User: The target is an Agenet domain-containing protein from Amborella trichopoda: MSKGTRAFRKGSRVEVGSDEDGFKGAWFTATVTKMVGKFRVTVEYDNLMSDDEKGPLVETVEVLNVRPLPPSDTPRAFSLYEEVDAFHNDGWWVGVITKVIAEGPTYIVYFRNSGEEMLFELNELRVHQDFVDGHWVLASSQVSYANGALTLSLSLS
The starting nanobody, numbered sequentially, is: QVQLVESGGGLVQAGGSLRLSCVVSGSFNININAGWYRQAPGKQRELVAAIGQFGGTKYVDSVKGRFTISKDNAKKTVYLQMNSLKPEDTADYFCNLKYRPGRVRDVWGQGTQVTVSS

Computed backbone of the complex, before any changes:
């Protein structure tokens, strides 16, 4: 349930996001190590290191920026204009497939939040999902391209 | 703690070149936006060039075509190649990085002086 509290406890496997400039649409995997009042949790990140690089990064974050791990997807090729998360800089970043190279082990992903694009292999990608009101949805997962124009359609589930 | 150390400034003749380096210490592989800023005496600090984590670049109009920002993630270093330098490029130059050890943070170096003589 996303009504201001999410049901996390010590040991919960989660992803941590942010609406701050430069990190919008990025999610970093972590484990909850303790609850801090009603609206914050302390997490230990899987891939981010402390500033001195001596151990994992540990920080206290707002519960609103925390979600469960998305369900695992069946491995499959991605289609042109499909919305995906790309693994880069130790996190998952939302983007859109804008080119399929060599029938799908290799893709160009466009990142709307920065206007950048980069090449990714299939194993660096996952289907993009949103966690809305306690449920995983493929919202904003379809992008159409016709006659040089991009259109976005929402999937409600 | 993450620290930035700039180098490569100095005195150079107009029309000359310099290459600035910004070496990052600490956990910094998640730098999402690196930039070079400059500040002339009595003026506000202004963006000169920026490079995103996926390789996109942008430049202030006054340096476009003369300056090139780049980075080498293996060396944890951000570069600014400055060609065709002009006296108006004289300023303190500062490296800036945004990174996430839990919150977006701006990290700044101490700066390196560039003086362009006519």
């Amino acid at each position: 349930m996303s009504k201001g509290t999410r049901a996390f406890r010590k040991g919960s496997r989660v992803e941590v996001g942010s609406d701050e400039d430069g990190f919008k649409g990025a999610w970093f995997t972590a484990t909850v190590t303790k609850m801090v009042g009603k609206f914050r949790v302390t997490v230990e990140y899987d891939n981010l290191m402390s500033d001195d690089e001596k151990g994992p990064l540990v920080e206290t974050v707002e519960v609103l920026n925390v979600r469960p791990l998305p369900p695992s997807d069946t491995p499959r090729a991605f289609s042109l204009y499909e919305e995906v998360d790309a693994f880069h800089n130790d996190g998952w970043w939302v983007g859109v497939i804008t080119k399929v190279i060599a029938e799908g082990p290799t893709y160009i992903v466009y990142f709307r939040n920065s206007g950048e694009e980069m090449l990714f292999e299939l194993n660096e990608l996952r289907v993009h999902q949103d966690f809305v009101d306690g449920h995983w949805v493929l919202a904003s997962s379809q992008v159409s391209y016709a006659n040089g124009a991009l259109t976005l359609s929402l999937s409600l589930s | 703690q993450v620290q930035l150390v700039e180098s490569g400034g100095g005195l150079v003749q107009a029309g000359g070149s310099l290459r600035l380096s910004c070496v990052v210490s600490g956990s910094f592989n998640i730098n999402i936006n690196a930039g070079w800023y400059r500040q002339a005496p009595g003026k506000q600090r202004e963006l000169v060039a920026a490079i995103g984590q996926f390789g996109g670049t942008k430049y202030v109009d006054s340096v476009k075509g003369r300056f090139t920002i780049s980075k080498d993630n293996a060396k944890k270093t951000v570069y600014l190649q400055m060609n065709s330098l002009k006296p108006e490029d004289t300023a303190d130059y500062f490296c800036n990085l945004k990174y996430r050890p839990g919150r977006v943070r701006d990290v700044w170096g101490q700066g390196t002086q560039v003086t362009v003589s006519s």

Advisor: All structures and binding outcomes here are computed predictions, not measurements.

User: How would you categorise the binder swaps Ser27→Lys + Gly102→His: affinity-enhancing, affinity-reducing or affinity-neutral?

Advisor: Affinity-reducing, as predicted. In CDR1, Ser27 rests against target Asp51 and shares a backbone hydrogen bond with it, whereas lysine lies against target Met49. In CDR3, histidine reaches target Val16, Val61 and Asn65, but binder Val104 loses its backbone bond to target Glu20. The new contacts apparently don't repay the losses, so the starting sequence remains the working design.

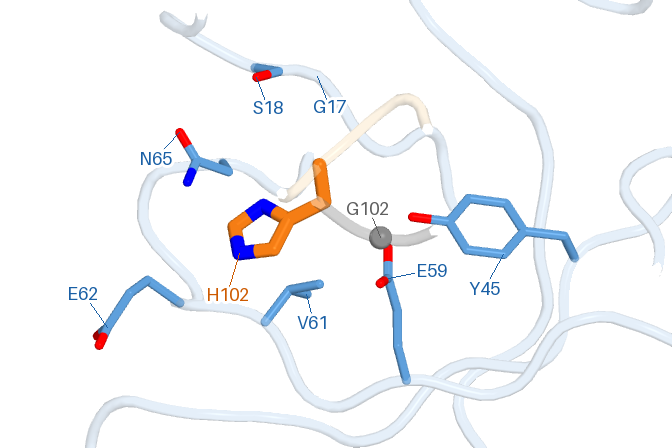
Gly102→His near target Tyr45, Glu59, Val61 and Asn65, with the old residue gray, the new orange and the target blue. Here and below, any dashes link polar atoms that lie close in one sampled model; the text follows the consensus of the predictions, so the two can differ.

User: Does Gly102→Asp enhance binding to the target?

Advisor: No, it is predicted to reduce binding. Glycine only grazes target Tyr45 and Glu59, while aspartate puts a negative charge beside that glutamate, probably causing repulsion. Binder Ile32 also loses contact with target Gly22 and Trp93. Glycine stays.

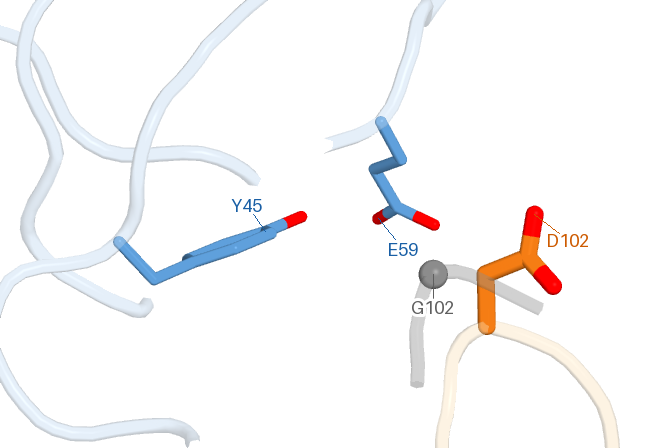
Gly102→Asp beside target Tyr45 and Glu59.

User: Does Gly56→Tyr improve binding, or is it a liability?

Advisor: It's a large predicted liability and is dropped. This CDR2 glycine hydrogen-bonds through its backbone to target Glu116. Tyrosine leans on Glu116 without that bond, and binder Gln53 loses its packing against target His88. A bulky ring may keep the loop from sitting close enough.

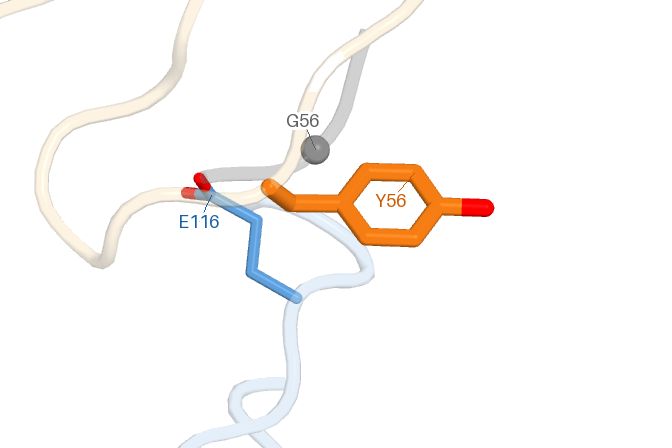
Gly56→Tyr beside target Glu116.

User: Does Arg100→Gly + Pro101→Ser retain less affinity than the working design?

Advisor: No, it is predicted to hold more, and it becomes the working design. Arg100's salt bridge to target Glu59 disappears, and both new CDR3 residues touch the target only lightly. The gains are in CDR1: binder Asn29 meets target Leu48 and hydrogen-bonds to the Met49 backbone, while binder Ile30 reaches target Phe23. A smaller, more flexible CDR3 may let CDR1 settle, though neither swap can be credited alone.

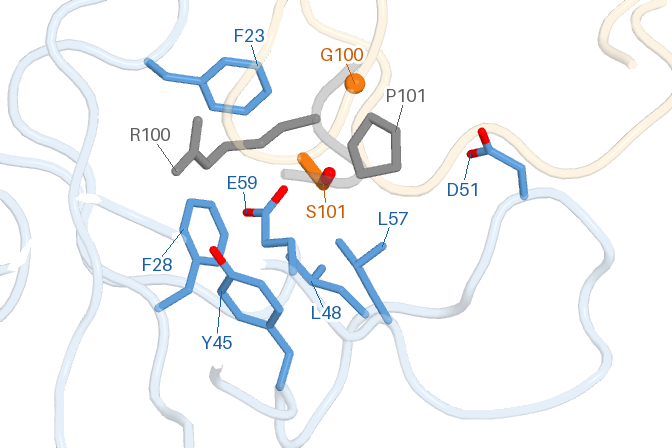
Arg100→Gly + Pro101→Ser near target Phe23, Tyr45, Leu57 and Glu59.

User: Which category fits Phe54→Asn + Gly100→Ile?

Advisor: Strongly affinity-reducing in the prediction, with no reliable placement of the binder. Phe54, in CDR2, nestles among target His88, Trp93, Phe111, Glu116 and Met118. A small polar asparagine probably cannot fill this largely aromatic site, and isoleucine adds bulk where glycine just skims target Phe23. Neither is kept.

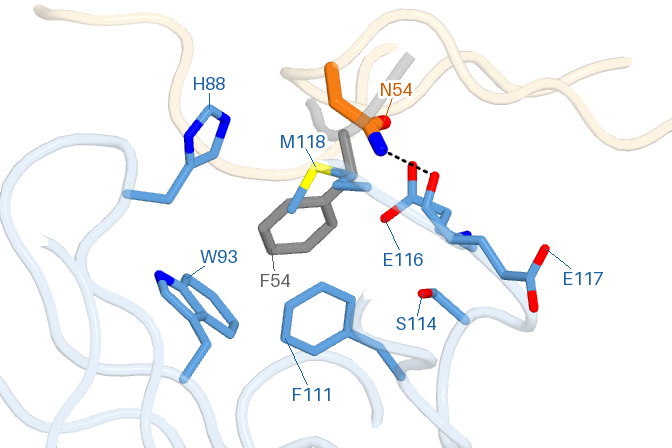
Phe54→Asn among target His88, Trp93, Phe111 and Met118.

User: Is binding enhanced by Ile30→Ser?

Advisor: Yes, the prediction is enhanced binding, and the swap carries forward. Isoleucine packs against target Phe23, Phe28, Leu48, Asn89 and Trp93. Serine trades most of that for hydrogen bonds to target Asn89 and Asp90. The binder shifts, and its Gln1, Val2 and Ser27 gain contacts with target Asp51. The new polar bonds and altered seating seem to outweigh the lost hydrophobic contact.

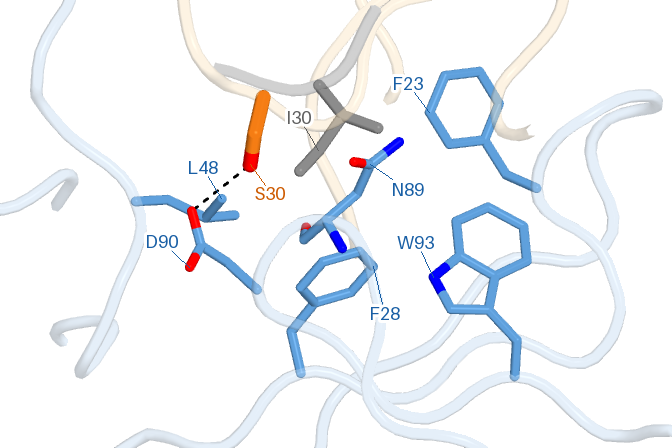
Ile30→Ser near target Phe28, Asn89, Asp90 and Trp93.

User: Is Val104→Thr an improvement or a liability?

Advisor: A predicted liability, so valine stays. This CDR3 valine contacts target Glu20 and Phe23, while threonine keeps only Glu20. The two are similar in shape, but a hydroxyl in place of a methyl may suit the aromatic ring less well. Contacts around target Asp51 also rearrange, which complicates the explanation.

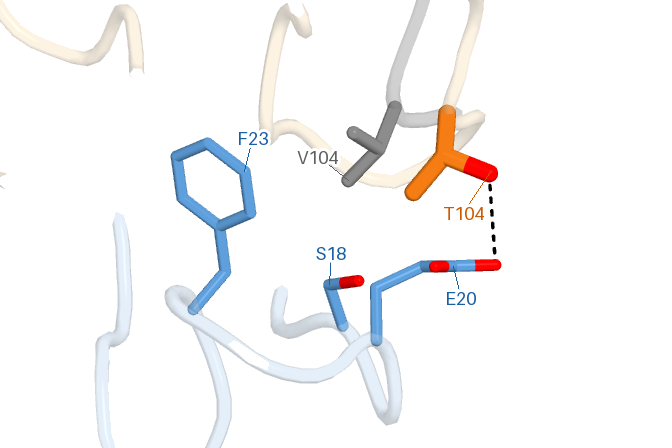
Val104→Thr beside target Glu20 and Phe23.

User: Does Ser101→Glu hold less affinity than the working design?

Advisor: Yes, far less by prediction, and no dependable complex emerges. Serine hydrogen-bonds to the backbone of target Val16 and sits against target Phe28 and Tyr45. A longer, charged side chain probably fits poorly among those rings. Serine remains.

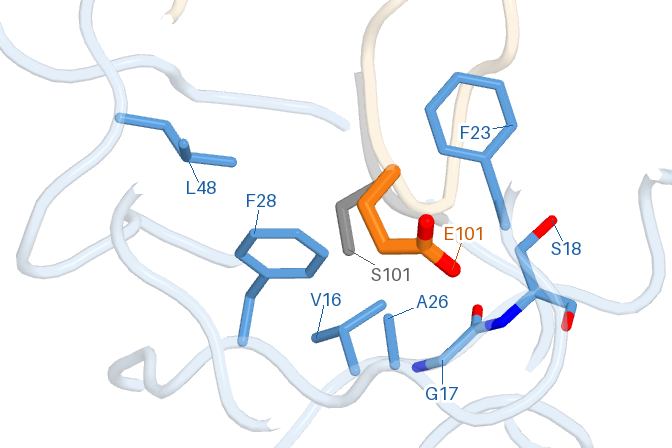
Ser101→Glu near target Val16, Phe23 and Phe28.

User: How would you classify Asn31→Val + Val104→Thr?

Advisor: As sharply affinity-reducing in the model, so both are discarded. Binder residue 31 exchanges packing on target Phe28 for a backbone bond to target Asn89, while binder Ser30 loses its own. Threonine this time keeps Phe23 and hydrogen-bonds to target Glu20 and Asp21, so losing Phe23 cannot be its whole problem. The contacts don't explain a drop this large.

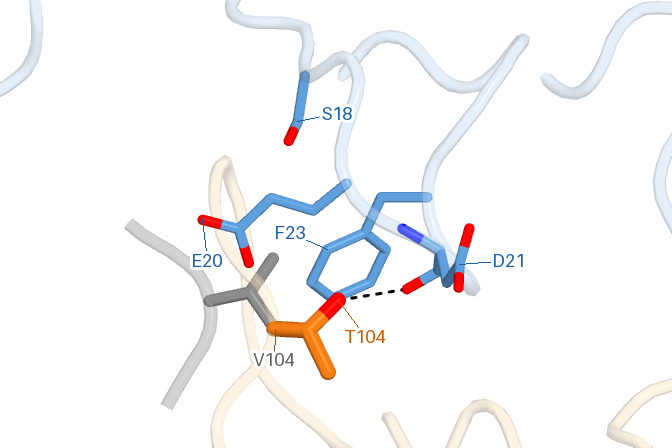
Val104→Thr near target Glu20, Asp21 and Phe23.

User: Does Ser30→Val + Asn33→Lys enhance binding?

Advisor: Yes, predicted binding improves, making this the working design. Valine gives up serine's hydrogen bonds but packs against target Phe23, Phe28, Asn89 and Trp93. Lysine loses Asn33's bond to the target Gly22 backbone and finds no lasting partner. The binder shifts again, bringing its Ile32 back against target Gly22 and Phe23. Valine may fill the aromatic patch with less bulk than isoleucine, but the lysine could also contribute.

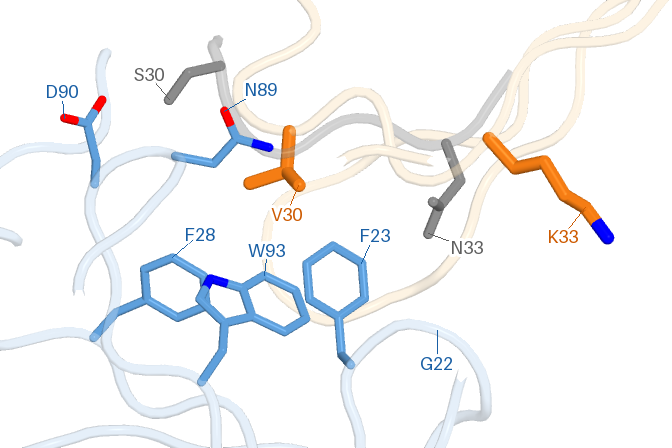
Ser30→Val + Asn33→Lys near target Gly22, Phe23, Phe28 and Trp93.

User: Does Gly100→Thr help binding or hurt it?

Advisor: It is expected to hurt badly, so glycine stays. Threonine presses on target Phe23, which glycine hardly reaches. Further along CDR3, however, Gly102 loses its backbone bond to target Ser18 and Arg103 leaves target Glu20. The loop may need glycine's flexibility, or lack room for a branched side chain.

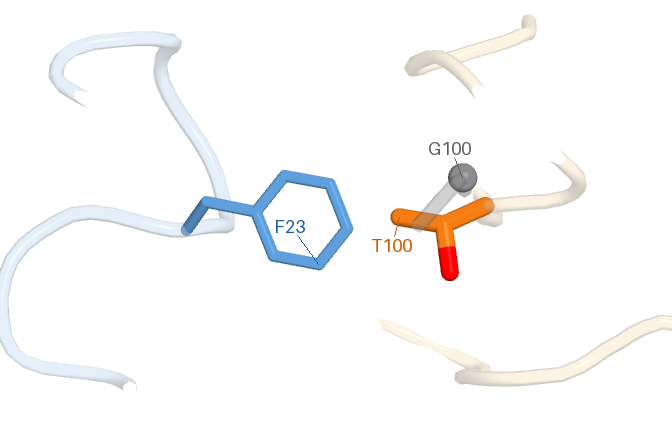
Gly100→Thr beside target Phe23.

User: Does Val30→Ile + Phe54→Gly retain less affinity than the working design?

Advisor: Yes, it is predicted to retain much less, with no trustworthy binding pose, and it is set aside. Glycine removes the whole ring that fills the target site around Trp93 and Phe111. That is the likelier cause, since earlier designs dock with isoleucine at position 30.

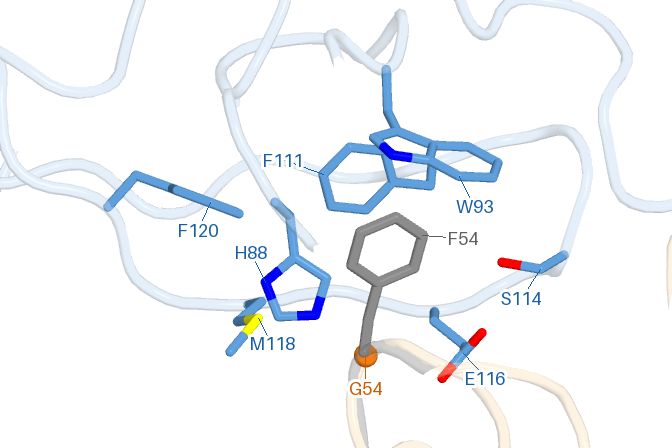
Phe54→Gly, laid onto the earlier design's pose, among target His88, Trp93, Phe111 and Met118.

User: What category does Gln53→Met + Val104→Arg fall into?

Advisor: Heavily affinity-reducing, by prediction. In CDR2, methionine keeps glutamine's backbone bond to target His88 but lacks the amide that hydrogen-bonds to target Asn89. Arginine, despite its complementary charge, scarcely meets target Glu20, and it gives up valine's backbone bond there and its packing on target Phe23. Either loss could matter, and neither swap is kept.

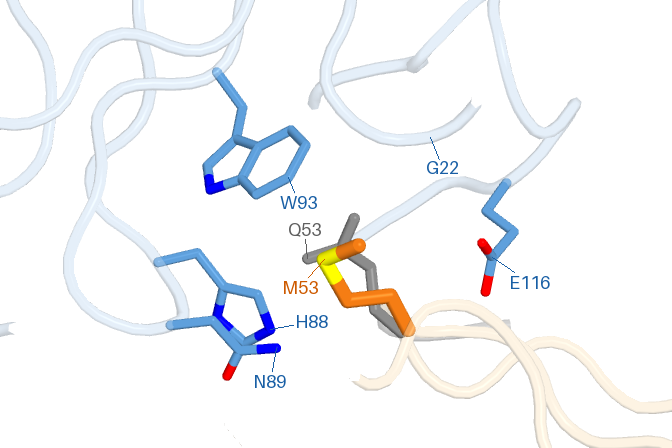
Gln53→Met near target His88, Asn89 and Trp93.

User: Does the Ser27→Val + Gly52→Thr candidate enhance binding?

Advisor: No, modelled binding falls steeply, so the working design stands. Serine touches target Asp51 and Glu53, while valine keeps only Asp51 and adds a backbone bond to it. Threonine, in CDR2, hydrogen-bonds to target Glu116, which glycine just brushes. But the binder shifts, and its Asn29 loses target Leu48 and Met49. The local gains may come at the expense of the overall fit.

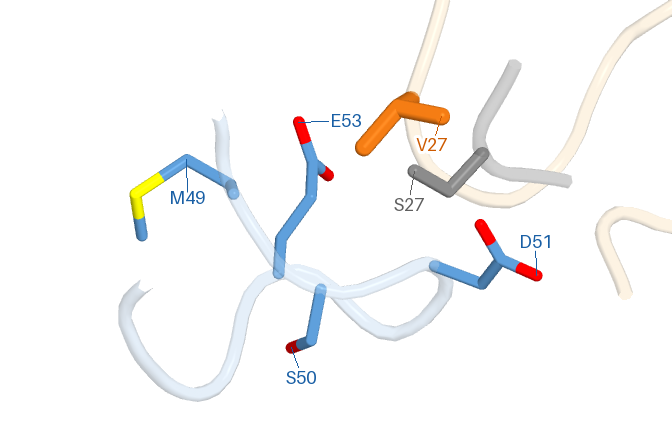
Ser27→Val near target Met49, Asp51 and Glu53.

User: Does Phe54→Ile + Ser101→Arg improve binding, or is it a liability?

Advisor: It's a severe predicted liability, with no credible docked arrangement, and it is dropped. Isoleucine is hydrophobic but cannot mimic a flat ring against target Trp93 and Phe111. Arginine puts a long, charged chain where serine lightly touches target Phe23, Tyr45 and Leu48. Either could be responsible.

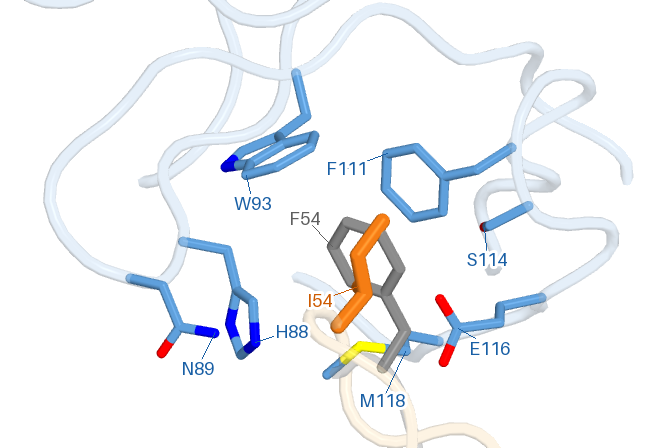
Phe54→Ile among target His88, Trp93, Phe111 and Met118.

User: Which design is best overall, and what does this target want from a binder?

Advisor: The best carries Ile30→Val + Asn33→Lys + Arg100→Gly + Pro101→Ser. It has a confidently modelled interface and is predicted to bind far better than the start.
Its sequence is: QVQLVESGGGLVQAGGSLRLSCVVSGSFNVNIKAGWYRQAPGKQRELVAAIGQFGGTKYVDSVKGRFTISKDNAKKTVYLQMNSLKPEDTADYFCNLKYGSGRVRDVWGQGTQVTVSS

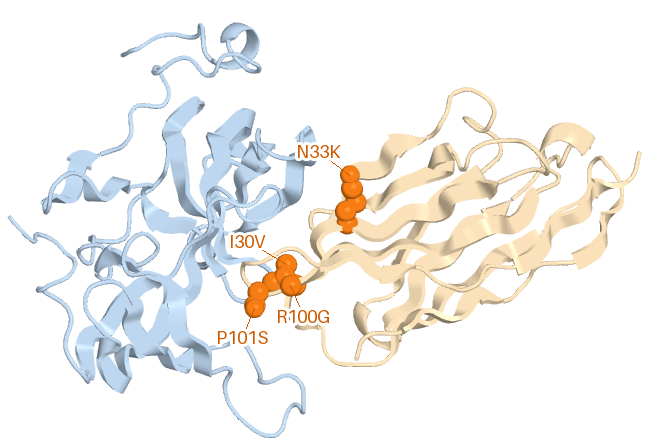
The whole final complex, with the target pale blue, the binder pale orange and side chains that differ from the start as orange spheres.

The predictions favor an aromatic ring at binder position 54, set among target His88, Trp93, Phe111 and Met118, although every replacement there comes with a second swap. Around it, they favor Gln53 bonding to target His88 and Asn89, and glycines at 55 and 56 offering their backbones to target Glu116.

In CDR1, the favored design has a compact valine at 30 against the target's aromatic patch, though serine's hydrogen bonds offer an alternative. Binder Ile32 covers target Gly22 and Phe23, and binder Asn29 holds target Leu48 and Met49. In CDR3, the predictions favor small residues at 100 to 102 and valine at 104, with backbone bonds to target Ser18 and Glu20.

They disfavor losing the ring at 54, bulk at 56, a branched residue at 100, long charged chains at 101, an acid at 102 beside target Glu59, and polar replacements at 104.